# Substitutions in a minibinder against a DUF2294 domain-containing protein

Target, a DUF2294 domain-containing protein from a Syntrophomonadaceae bacterium: MRVKIEGEISRAMTKYYREMLGKGPEETKVYIIEDMVLVRFRGILTRKEQQLVRTQRGCELVKEMRQVLRDSNIDEEERIIMDCTGFQVISSHCDLSTKTGEMVLIFIMDQNVGRIFSGKSCGKEMVISRHPL

Starting minibinder, 69 residues: MRRPLTRAERRILRRFIRRARRRGVEVRPVSKSELIRTILAFLDEPPEDGREEGLHILHVNGVFYTAEN

Co-folded model of the target and the binder:
């Protein structure tokens, strides 16, 4: 159950970001753990953004632009999570690394969806890279 | 409420700790709030003097662990 839902979220979020940015991420991984849904993208910077992040000022501009973009689109992103899980999103958190080209979205759910979908107490490991991929 | 770790869970945690020790980093349990802050801080400013592998996170039996540095 959980692996299927993680796959559905991964495909929907990949499609959403590809359509919004004109290019898709190189990798999308989804982790459903307790009341959280985490979405990690690798290779999320567009070609123009990759040029800009060569300077500190460029990094600042990219982070600002991405924050404004996300603020304008947050309802749709949360709707994707709600549609895939069948549960409500209470809050969300996001950050983009201009140094690694990674982005993490964290959605806090109104239920312990990790237990609802899994029922097993298996270990789950996540890694956030330091280096660009 | 936490139950005792299963044999498989103990093996996973032990392996995670062992890998962290080989990298010279400490493993410690963290709250959900601290985990979120740690992830966001890492994305914002990855440590320059850290190892090549990045931020490692394990969740076992309702407990989050990080391997920092």
């Amino acid at each position: 159950m959980r692996v299927k839902i993680e796959g559905e979220i991964s495909r929907a979020m990949t499609k959403y970001y590809r359509e919004m940015l004109g290019k898709g991420p190189e990798e999308t991984k989804v982790y459903i753990i307790e009341d959280m849904v985490l979405v990690r993208f690798r290779g999320i910077l567009t070609r123009k953004e990759q040029q800009l992040v060569r300077t500190q000022r460029g990094c600042e501009l990219v982070k600002e632009m991405r924050q404004v973009l996300r603020d304008s689109n947050i309802d749709e992103e949360e709707r994707i999570i709600m549609d895939c899980t069948g549960f409500q999103v209470i809050s969300s958190h996001c950050d983009l690394s201009t140094k690694t080209g990674e982005m993490v979205l964290i959605f806090i759910m109104d239920q312990n969806v990790g237990r609802i979908f899994s029922g097993k107490s298996c270990g789950k490991e996540m890694v956030i890279s330091r280096h660009p991929l | 409420m936490r139950r005792p770790l299963t044999r498989a869970e103990r093996r996973i945690l032990r392996r995670f700790i062992r890998r962290a020790r080989r990298r010279g980093v400490e493993v410690r349990p963290v709250s959900k709030s601290e985990l979120i802050r740690t992830i966001l801080a890492f994305l914002d400013e990855p440590p320059e003097d850290g190892r090549e592998e990045g931020l490692h996170i394990l969740h076992v039996n309702g407990v989050f662990y990080t391997a920092e540095n």

The site lay mainly on the target's strands. The binder's second helix rested on target M36, V104, I106 and I128, near the charged D95, while its second strand paired with the backbone of target K124, M126 and I128. Every structure and binding outcome described here was computed rather than measured. Each round made substitutions in the reference, the best design up to that point.

## Round 1

With D44E, E53T, L55F and G62S, predicted binding was reduced. Binder D44 had formed a salt bridge with target K63, and binder L55 had packed against target I128. The variant could not be placed reliably, so its contacts were unknown.

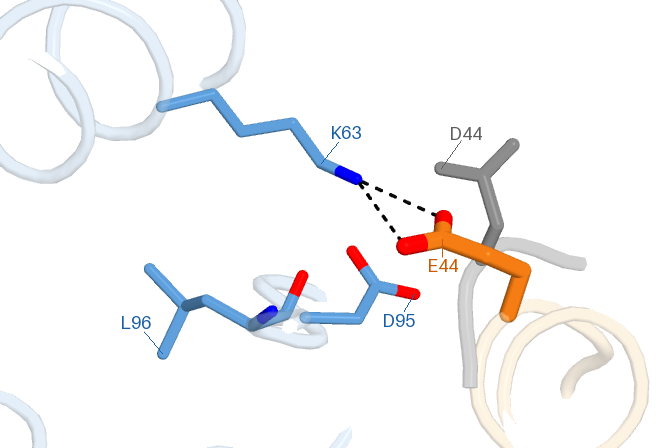
D44E near target K63, D95 and L96, with the old side chain gray, the new one orange and target residues blue. Here and below, any dashes link polar atoms that lie close in one sampled model; the text goes by what most predictions agree on, which may be fewer bonds.

## Round 2

L35V, I39F and E52D gave a design predicted to bind more weakly. Binder I39 had nestled among target V104, I106 and I128, whereas the other two residues only grazed the target. Phenylalanine may have crowded this hydrophobic patch, but the modelled complex was too uncertain to tell.

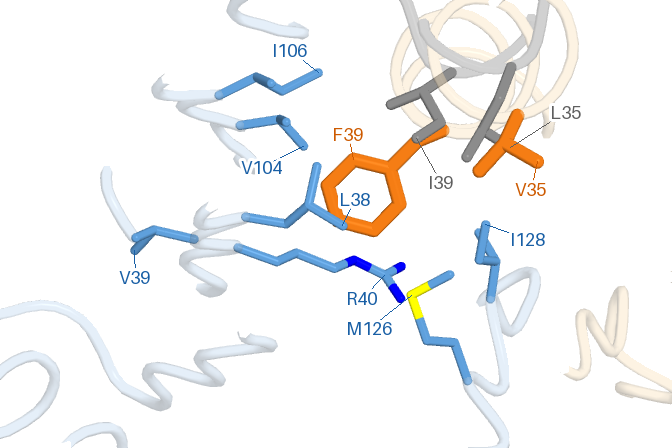
I39F and L35V with target L38, V104, I106 and I128.

## Round 3

L40Q improved predicted binding and became the reference. Both side chains lay against target D95, and a polar amide plausibly suited that carboxylate better than leucine did. No new hydrogen bond appeared, and binder I36 lost contact with target M36.

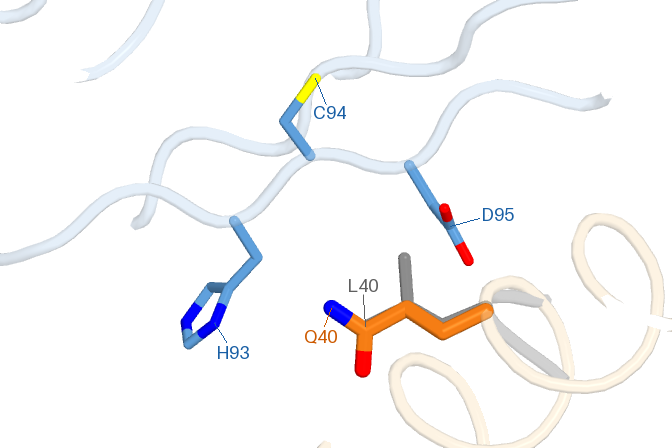
L40Q beside target H93, C94 and D95.

## Round 4

A8V, I36L, L43D and P46Q greatly reduced predicted binding. No dependable binding arrangement emerged. Binder L43 had packed against target D95, S97 and V104, so aspartate may have both sacrificed hydrophobic contact and met a like charge, although its effect was not isolated.

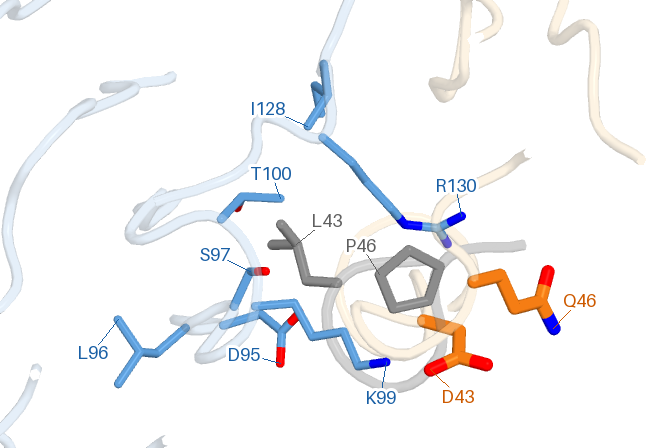
L43D and P46Q with target D95, S97, K99 and R130.

## Round 5

The D44Y variant was predicted to bind more weakly. Tyrosine still touched target K63 but could not keep the salt bridge. Backbone hydrogen bonds from binder positions 44, 43 and 47 to target K99, S97 and R130, respectively, also disappeared, suggesting that the ring unsettled the end of the helix.

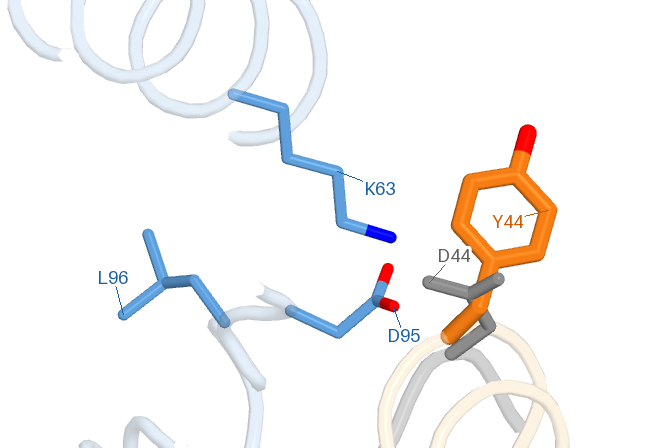
D44Y near target K63, D95 and L96.

## Round 6

M1S left predicted binding essentially unchanged and was not kept. Neither residue made lasting contact with the target from the binder's N-terminus.

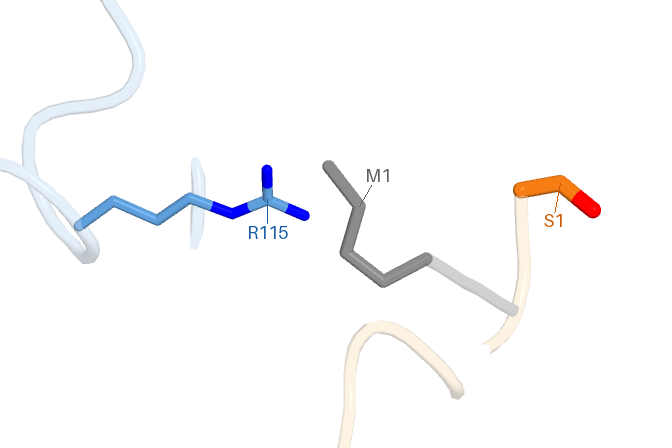
M1S with target R115.

## Round 7

With I12V, E48P, G54H and H59S, the binder was predicted to bind much more tightly, and all four were carried forward. In the second strand, binder H54 packed on target V127 and hydrogen-bonded to target S129, where glycine had offered little. Binder S59 preserved histidine's hydrogen bonds to target E34 and K124. Binder V12 drew back from target C122, and position 48 remained peripheral. The new histidine offered the clearest explanation, but it was never tested alone.

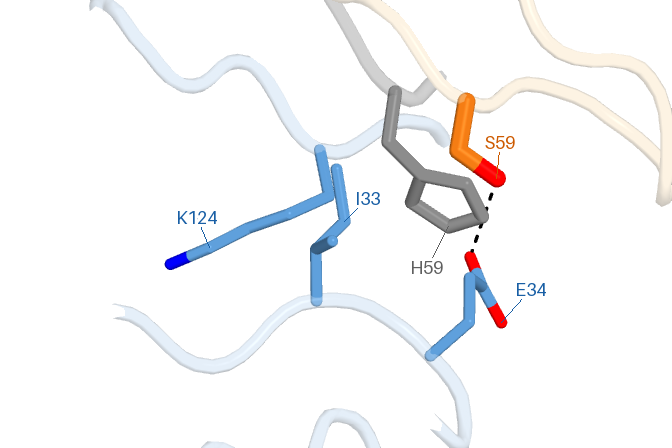
H59S with target I33, E34 and K124.

## Round 8

Predicted binding fell sharply with F16N, L43M, P48Q and E52Y. Binder M43 lacked leucine's contact with target I128, and binder Y52 lost the hydrogen bond to target H131. Binder N16 hydrogen-bonded to target E125, but phenylalanine's packing there and the salt bridge from binder R19 were gone. These losses probably outweighed the new contacts.

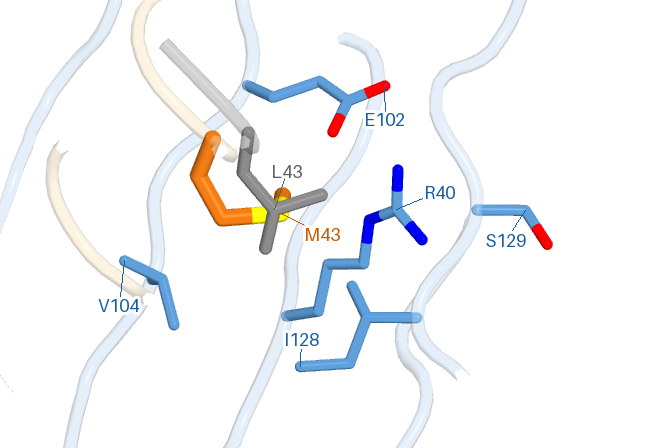
L43M among target R40, V104 and I128.

## Round 9

K32M, Q40E, A41I and P46A produced a binder predicted to bind far more weakly. Binder M32 gained contact with target I108 but forfeited the salt bridge to target D35. Binder E40 set a carboxylate against target D95, a likely repulsion, and binder A46 lost proline's packing on target T100 and L133.

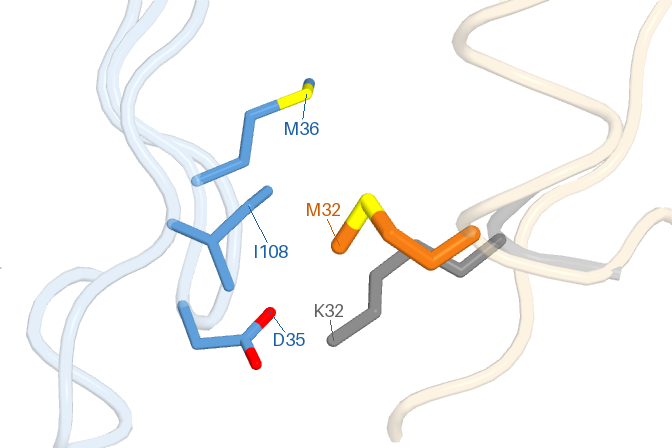
K32M with target D35, M36 and I108.

## Round 10

After D44R, predicted binding was about the same, and the reference stood. Arginine replaced a like-charge encounter with target D95 by a salt bridge and retained the backbone hydrogen bond to target S97. The apparently better charge pairing was not enough by itself.

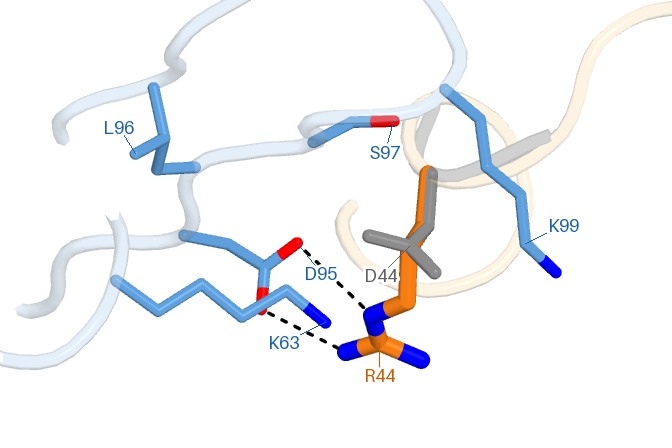
D44R near target K63, D95 and S97.

## Round 11

N61G strongly reduced predicted binding. Neither residue made steady contact with the target, and the small shifts elsewhere did not explain the result. Glycine may have loosened the binder loop following the paired strand.

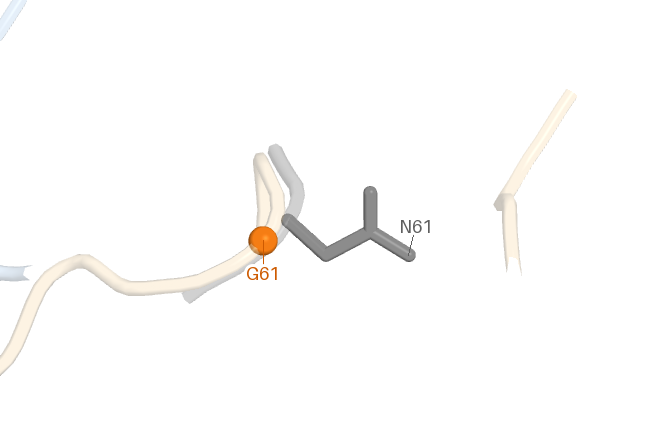
N61G, with no target residue close enough to be drawn.

## Round 12

The combination of F42E, P46V and P47L was predicted to bind much more weakly. Binder E42 formed a salt bridge with target R40 but gave up the ring's packing on target I128, S129 and R130, probably a poor exchange. Binder V46 lost contact with target L133. Binder L47 kept proline's partners, although replacing both prolines may have made the loop more flexible.

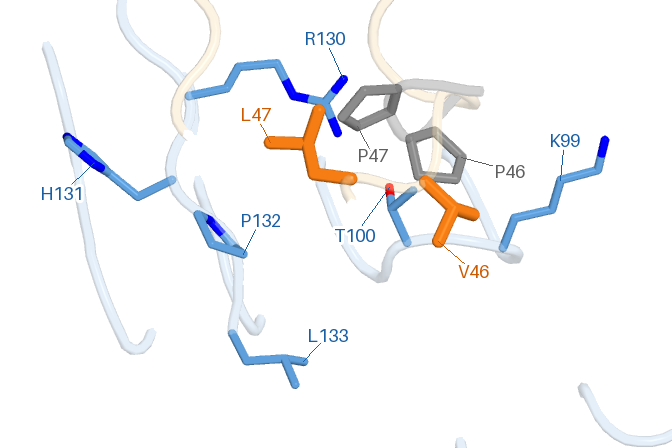
P47L and P46V with target T100, R130, H131, P132 and L133.

## Round 13

D44R, D49N and E68I together improved predicted binding, giving a new reference. Binder R44 again formed a salt bridge with target D95. Binder position 49 made no steady contact before or after, and binder I68 lost glutamate's salt bridge to target R130. Since D44R alone had been neutral, the gain seemed to require one or both companions, for reasons the contacts did not reveal.

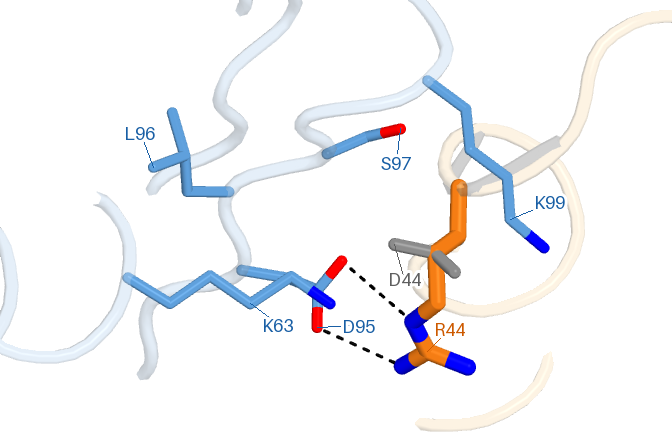
D44R with target D95, S97 and K99.

## Round 14

R44L, R51A, I57H and F64L reduced predicted binding substantially. Binder L44 spread across target residues from D95 to V104 but lost the salt bridge. Binder H57 kept its backbone pairing with target M126 without isoleucine's packing, and binder L64 no longer reached target I33, E34 or M36. Lost hydrophobic contact on the binder's strands probably contributed.

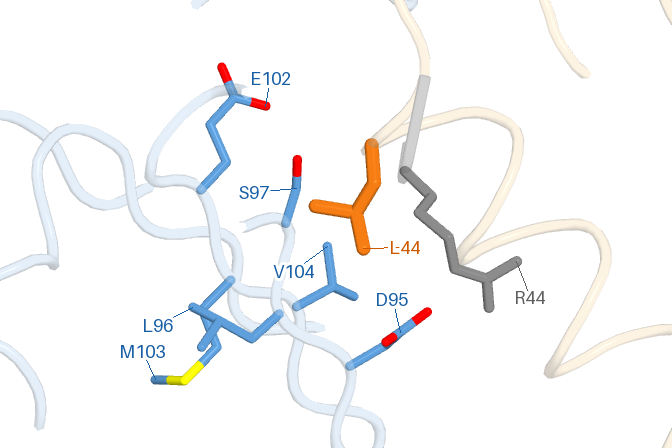
R44L with target D95, S97, E102 and V104.

## Round 15

A design carrying E9Y, L43T, P46I and I57V was predicted to bind more weakly. Binder Y9, I46 and V57 retained their predecessors' partners, but the smaller, polar binder T43 lost target R40 and I128. That loss may have mattered, as may the vanished backbone hydrogen bonds from binder F42 and R44 to target R130 and S97.

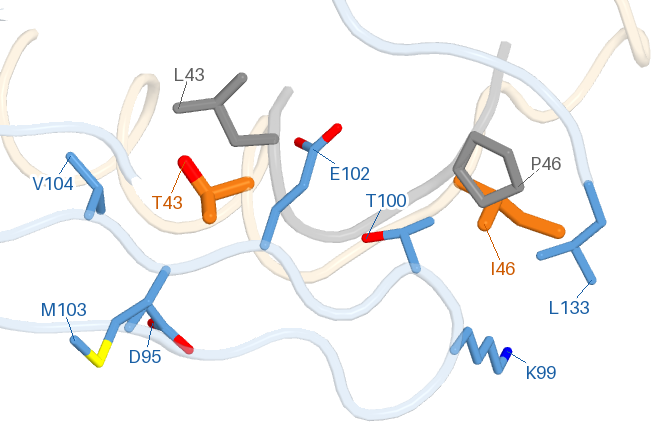
L43T and P46I with target K99, E102, V104 and L133.

## Round 16

Predicted binding was reduced by E9R, K32R and R44L. Binder R32 maintained the salt bridge to target D35, while binder R9 only brushed target C122. Binder L44 exchanged the salt bridge to target D95 for packing, and binder Q40 lost contact with that residue. Poorer polar pairing around the aspartate was one possible cause.

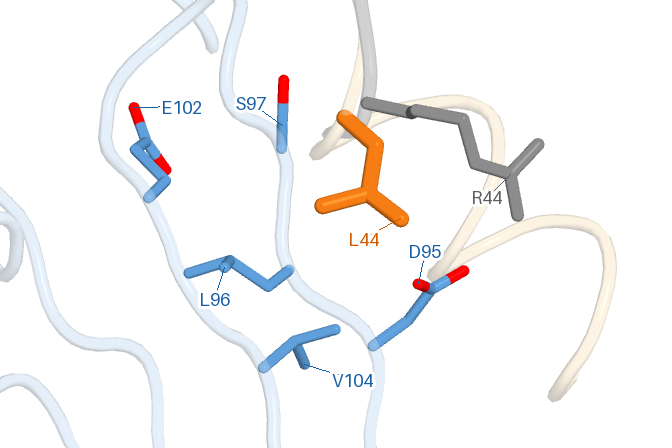
R44L beside target D95, L96 and S97.

## Round 17

With L43W, P48E and L55W, the binder was predicted to bind far more weakly. Binder W43 reached additional target residues, E102 and R130, and binder W55 added packing on target I128, while binder E48 made no steady contact. However, binder I39 lost target I128, binder F42 lost target S129, and binder R44 lost its hydrogen bond to target S97. The large rings may have displaced their neighbours.

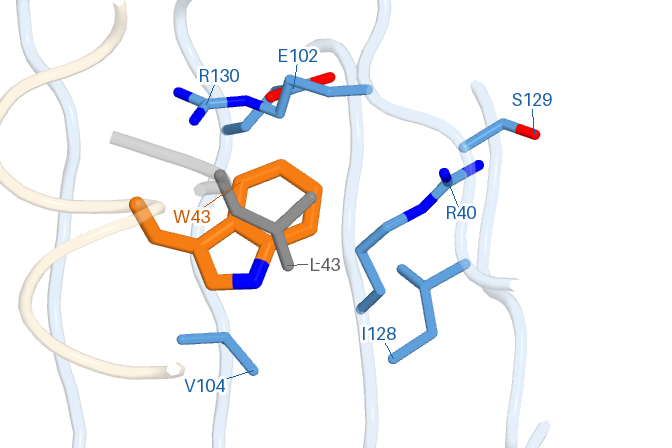
L43W among target R40, E102, V104, I128 and R130.

## The final design and what the target favors

The best design came from round 13 and carried I12V, L40Q, D44R, E48P, D49N, G54H, H59S and E68I. It was predicted to bind much more tightly than the starting binder, with a confidently modelled interface.

Final sequence: MRRPLTRAERRVLRRFIRRARRRGVEVRPVSKSELIRTIQAFLREPPPNGREEHLHILSVNGVFYTAIN

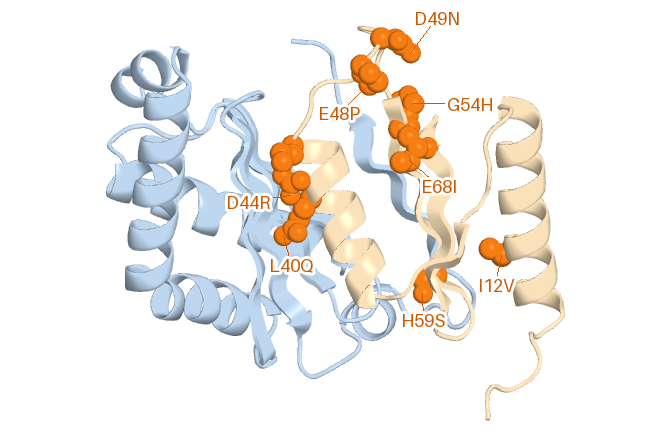
The final complex, with the target pale blue, the binder pale orange and side chains that differ from the start as orange spheres.

The predictions favored a helix presenting binder I36, I39, F42 and L43 to the largely hydrophobic surface around target V104, I106 and I128. Beside it, binder positions 53, 55, 57 and 59 paired with the target's backbone from R130 to K124, supported by hydrophobic binder I57 and F64. Histidine at binder position 54 added packing and a hydrogen bond. Charged target residues were best met by polar partners: binder K32 at target D35, and neutral binder Q40 at target D95, where binder R44 was compatible but gave no gain alone.

The predictions argued against tyrosine at binder position 44 and glycine at 61. Every design that replaced binder L43 or P46 also fared worse, as did those with an acid at 40 or 42, leucine at 44, or extra bulk at 39 or 55. Those substitutions always came with others, so the evidence against each was less direct.